A glutamate on a helix of the target, surrounded by valines and small polar residues, offered a binder both hydrogen bonds and greasy surface. The target was an EscF/YscF/HrpA family type III secretion needle major subunit from Alteromonadales, possibly just one domain of it.

Its sequence was: MAITWSAIEHKVYDTDKGNLKTVSTELQEVADATAGTLDSALADLKNDPNNPAMLANFQASVNEYSVVMSLVATVQKSIKDAMSTIVQKMG

The starting nanobody, numbered straight along its chain, was: EVQLVESGGGQVETGGSLRLSCQASGSTFSKYAMAWFRQRPGKEREFVATILPITRATTYGSSVKGRFTISRDNAKSTVYLQMNSLKPEDTAVYYCYADGAGLKSWGQGTQVTVSS

A model of the two together, with the target as the first chain:
Amino acid sequence: MAITWSAIEHKVYDTDKGNLKTVSTELQEVADATAGTLDSALADLKNDPNNPAMLANFQASVNEYSVVMSLVATVQKSIKDAMSTIVQKMG
Amino acid sequence: EVQLVESGGGQVETGGSLRLSCQASGSTFSKYAMAWFRQRPGKEREFVATILPITRATTYGSSVKGRFTISRDNAKSTVYLQMNSLKPEDTAVYYCYADGAGLKSWGQGTQVTVSS
């Protein structure tokens, strides 16, 4: 019998909807948006390179992107750990 | 590195509300992504909510979206989780989490019990 994503998601998050897909998708969308914000901040800095406000904005954008990527990894690990536990219990 | 202490857990009836707090100590709270995770009985730890440090953008797990609200007060180095319309399946140990780009800190957790 094949393991379905719905059965895994119910065990992990106790939900009958695509919570696994939804959480992963929403976090990836935030990461993409922060990457876009970082690109914009870099462009602004290149356009006005001696402006301290542009440098501060760029540095803040780098920081936010970095923490988002670390958070995504942490959430993905918790999902992977839960999936591993479910697979072990099925075998 | 940052140290985290959760508070506000307890027992509440179905349909009730609780507000969790997480007090951070240490430097640079304002640069950390703050999040809540929970571990329900017999389950692995799962993501609940996060709030980013600069944009304040939030993301929620689908099982809590619309019922829970995460917020932060950088002046008080505190993150909150307002939990409304609580259900028995929300019973869990709730953990505060801080991420400073690989500098990860977890609180020790606070128990939330939702009775029918």

All the structures and outcomes here were model predictions, and none was checked by experiment.

That glutamate was the target's E64, and the nanobody's CDR2 gathered around it. CDR3 met the target's S70, L71 and T74, while framework residues reached from Y13 to T85. Each mutant was compared with the baseline, the best design up to that point, and its substitutions were kept only if it ranked higher.

We begin in CDR1 with A33V, which ranked far lower. The alanine had rested against the target's V67, and with valine the model could not place the nanobody reliably. There may have been no room for a branched side chain.

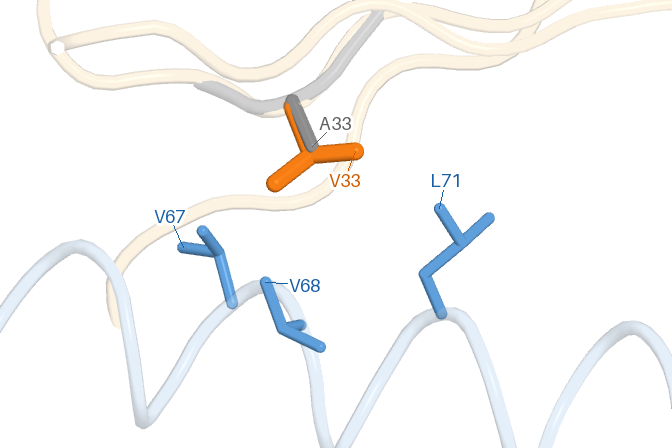
A33V laid onto the earlier pose near the target's V67, V68 and L71, with the old side chain gray, the new one orange and target residues blue. Only one of the repeated predictions is pictured each time, with dashes for its possible hydrogen bonds; only those that persist from model to model count as bonds in the text.

D99Y, in CDR3, left the ranking about level. The aspartate had touched and hydrogen-bonded to the target's S70. In a shifted pose, the tyrosine lay against the target's S40 instead, and the binder's T59 met the target's A56. One arrangement had apparently been traded for a comparable one.

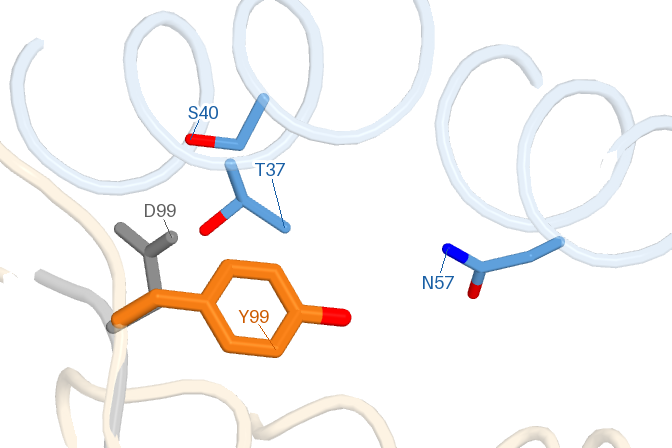
D99Y with the target's T37, S40 and N57, the old binder laid onto the new pose.

With I54H, in CDR2, the modelled interaction got stronger. Isoleucine had touched the target's A60 and E64, with a backbone hydrogen bond to E64. Histidine preserved all that, reached the target's S61 and hydrogen-bonded to its N57. A polar ring seemed to suit this polar patch, and the mutant became the baseline.

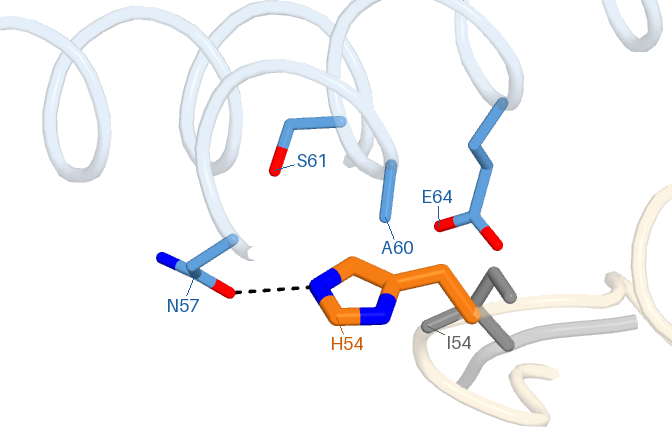
I54H with the target's N57, A60, S61 and E64.

Nearby, L52F made no real difference to the ranking. Leucine had touched the target's V30, E64 and V68; phenylalanine gave up E64 and added V67 and L71. The binder's R40 and S62 gained contacts with the target's Y13 and N19, respectively, but its D99 lost contacts with S70 and L71. Gains and losses may have cancelled.

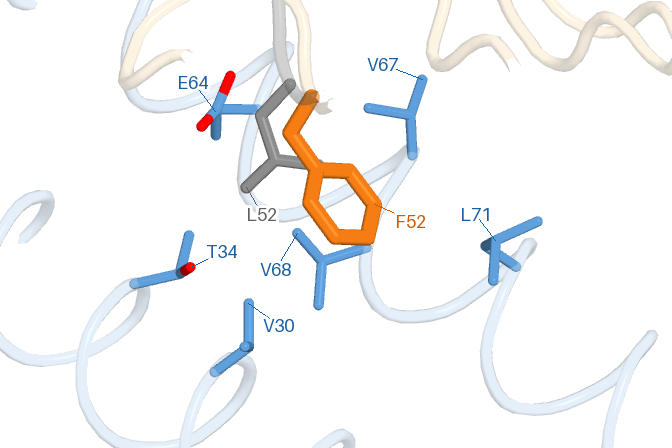
L52F with the target's V30, T34, E64, V67, V68 and L71.

Pairing L52F with H54V weakened the modelled interaction. Phenylalanine made the same contacts as before, while valine held only the target's E64, losing N57, A60 and S61. Some contacts moved elsewhere too, but since L52F alone had been neutral, the short, nonpolar valine was the likelier cause.

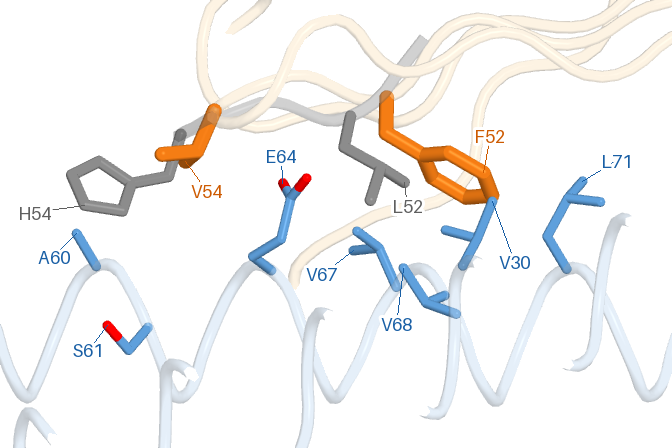
L52F and H54V with the target's V30, A60, S61, E64, V67, V68 and L71.

The mutant combining P53V in CDR2 with Y97F in CDR3 ranked far lower, and had no dependable pose. Proline had touched the target's E64 and V67, while tyrosine had lain against L71 and T74 and hydrogen-bonded to T74. Losing either the proline's rigidity or the tyrosine's hydroxyl could have mattered.

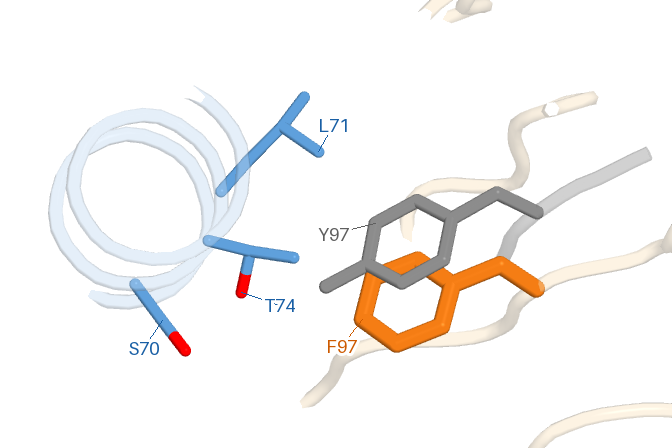
Y97F with the target's S70, L71 and T74.

T50Y with L52I, both in CDR2, also fell far below the baseline. Threonine had touched the target's L71, and leucine its V30, E64 and V68. The mutant's placement was uncertain. A bulky ring or a branch nearer the backbone might have spoiled the fit, but the two could not be separated.

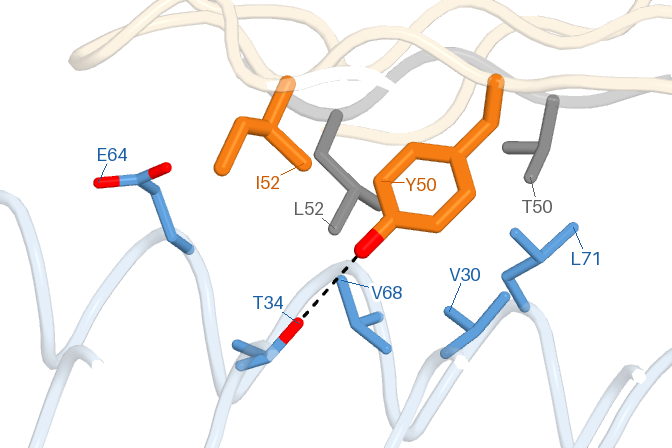
T50Y and L52I with the target's V30, T34, E64, V68 and L71.

T55K, in CDR2, made the modelled interaction much weaker. You might have expected lysine to welcome the target's E64, yet no convincing complex emerged. Threonine had nestled against that glutamate and hydrogen-bonded through both backbone and side chain, a short-range fit that a long lysine probably could not copy.

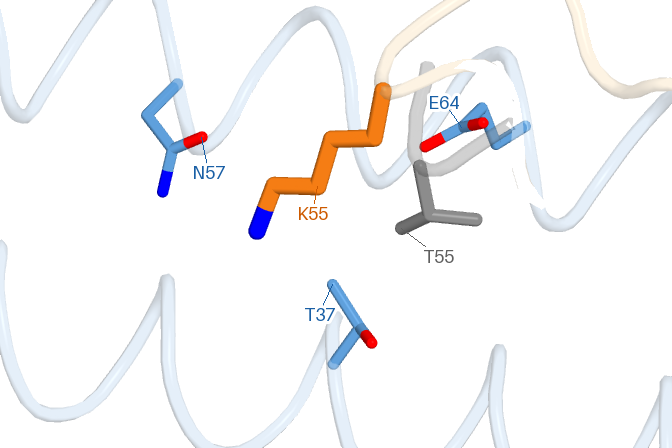
T55K with the target's T37, N57 and E64.

At the far end of CDR2, T59V ranked higher. Threonine had touched the target's L27, and valine touched both L27 and V30. Swapping a hydroxyl for a methyl kept the shape and plausibly suited those hydrophobic neighbours. V59 joined H54 in the baseline.

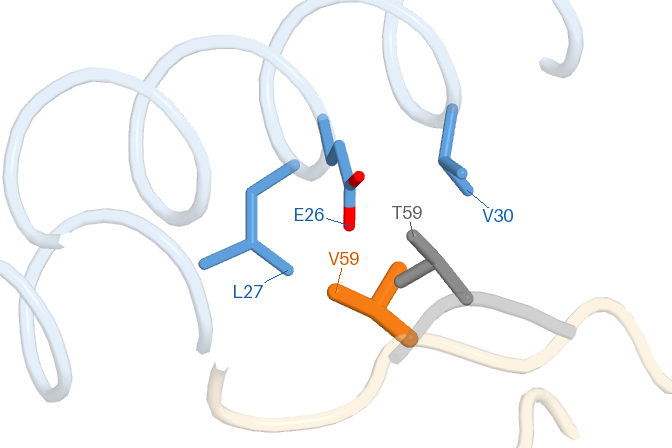
T59V with the target's E26, L27 and V30.

The ranking hardly moved for A57L, also in CDR2. Alanine had only grazed the target's V30, and leucine made fuller contact. The contacts did not explain why that brought no benefit.

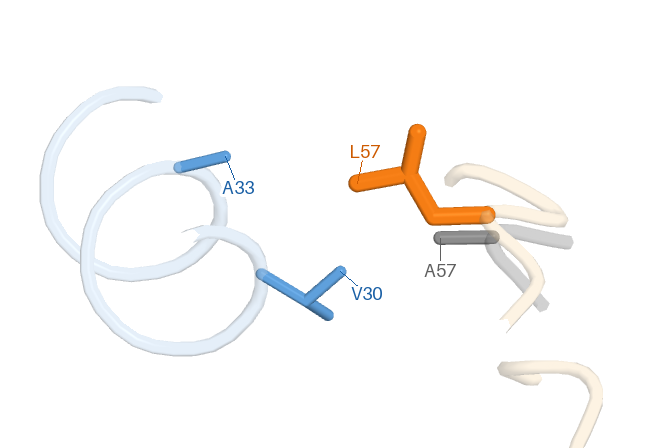
A57L with the target's V30 and A33.

L52N sent the ranking far down. In this baseline, the binder's leucine sat against the target's E64 and V68; with asparagine, the model settled on no trustworthy pose. Since phenylalanine had been tolerated, the position appeared to need a hydrophobic side chain.

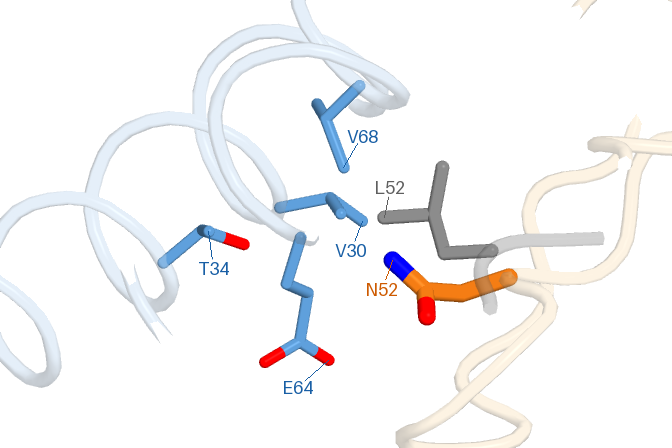
L52N with the target's V30, T34, E64 and V68.

T55K returned, now alongside V59, and again ranked far lower. This time there was a pose to inspect. Lysine kept the backbone hydrogen bond to the target's E64 but lost threonine's side-chain bond and close packing, with no salt bridge in exchange.

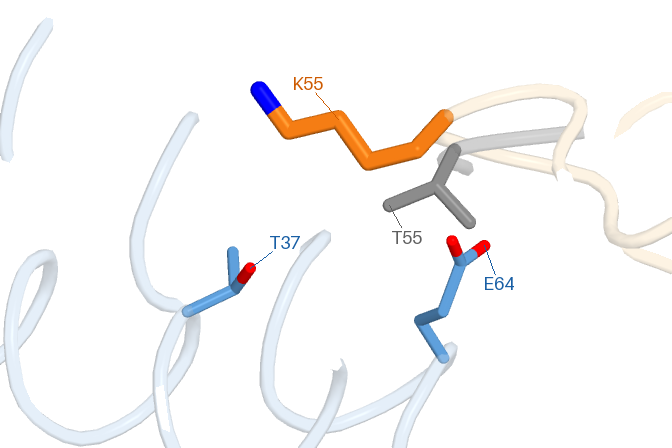
T55K with the target's T37 and E64.

The modelled interaction got weaker when K31H, in CDR1, came together with T55V. Histidine retained lysine's backbone hydrogen bond to the target's N63, while valine kept only the backbone bond to E64. The binder's H54 also lost the target's N57, and V59 lost V30. The missing threonine hydroxyl was a reasonable suspect, though neither substitution was tried alone.

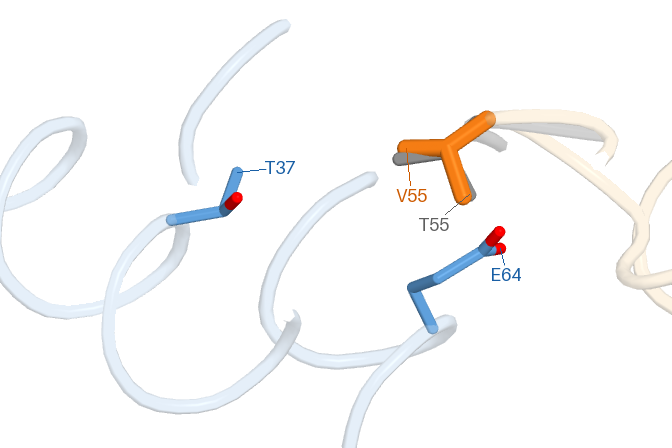
T55V with the target's T37 and E64.

Back in CDR3, Y97R ranked far lower, leaving the nanobody's position unresolved. Tyrosine had covered the target's L71 and T74 and hydrogen-bonded to T74. A flexible, charged arginine was presumably a poor stand-in for that ring and hydroxyl.

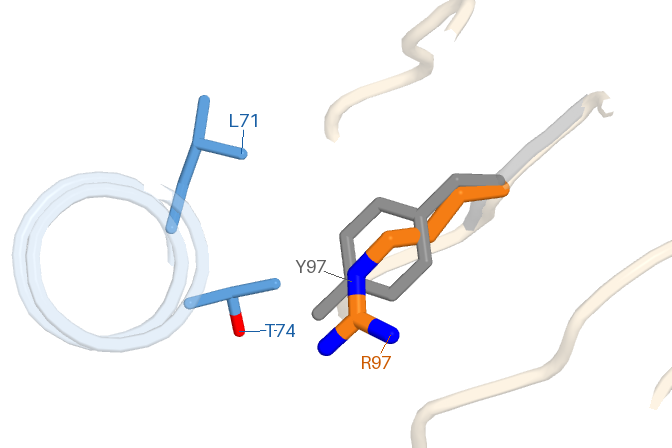
Y97R laid onto the earlier pose, with the target's L71 and T74.

H54Q, together with G102R in CDR3, strengthened the modelled interaction. Glutamine kept histidine's links to the target's N57, A60 and E64, and turned the contact with S61 into a hydrogen bond. Neither glycine nor arginine at 102 touched the target consistently. The contacts pointed toward the glutamine's amide, but an indirect effect of arginine remained possible. Both entered the baseline.

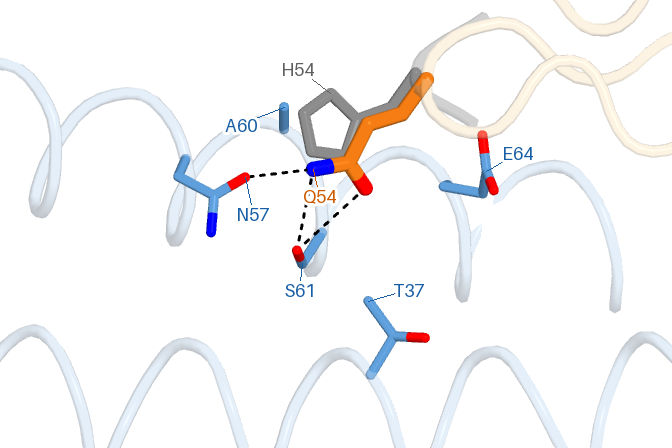
H54Q with the target's T37, N57, A60, S61 and E64.

With P53Y, the modelled interaction became much weaker. Proline had rested on the target's V67, whereas tyrosine offered only a backbone hydrogen bond to E64. The binder's A33 also lost V67, and T55 lost its packing against E64. As the P53V pairing had hinted, proline may have been holding the loop in shape.

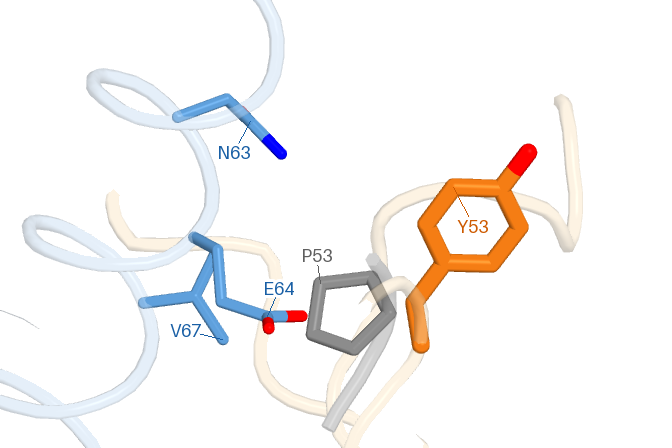
P53Y with the target's N63, E64 and V67.

The best design overall therefore carried I54Q, T59V and G102R. It ranked far higher than the start, with a confidently predicted interface.

Its sequence was: EVQLVESGGGQVETGGSLRLSCQASGSTFSKYAMAWFRQRPGKEREFVATILPQTRATVYGSSVKGRFTISRDNAKSTVYLQMNSLKPEDTAVYYCYADGARLKSWGQGTQVTVSS

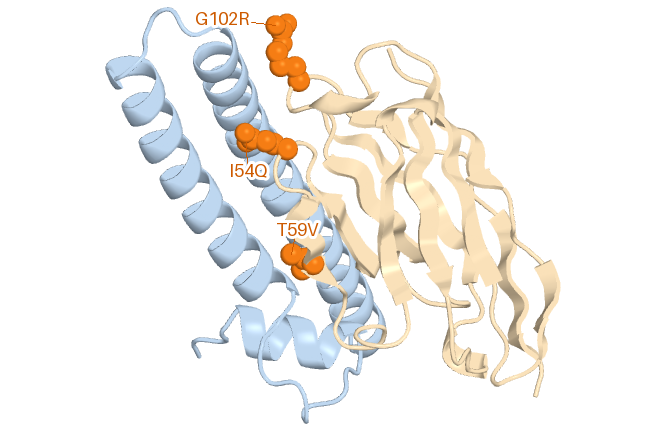
The whole final complex, with the target pale blue, the binder pale orange and side chains that differ from the start as orange spheres.

So what did this target want? The predictions favored a CDR2 fitted closely around the target's E64, with threonine at binder position 55 and a polar side chain at 54 long enough to reach the target's N57 and S61. Against the target's hydrophobic surface, they favored alanine at 33 and proline at 53 for V67, leucine or phenylalanine at 52 for V68, and valine at 59 for L27. Tyrosine at 97 supplied both a ring for the target's L71 and a hydrogen bond to T74. The binder's framework residues E44, E46, F47 and K65 also contributed contacts, but were never varied.

The changes to avoid, by these predictions, were extra bulk at binder positions 33 and 53, a polar residue at 52, arginine at 97, and lysine at 55, however inviting the neighbouring glutamate looked.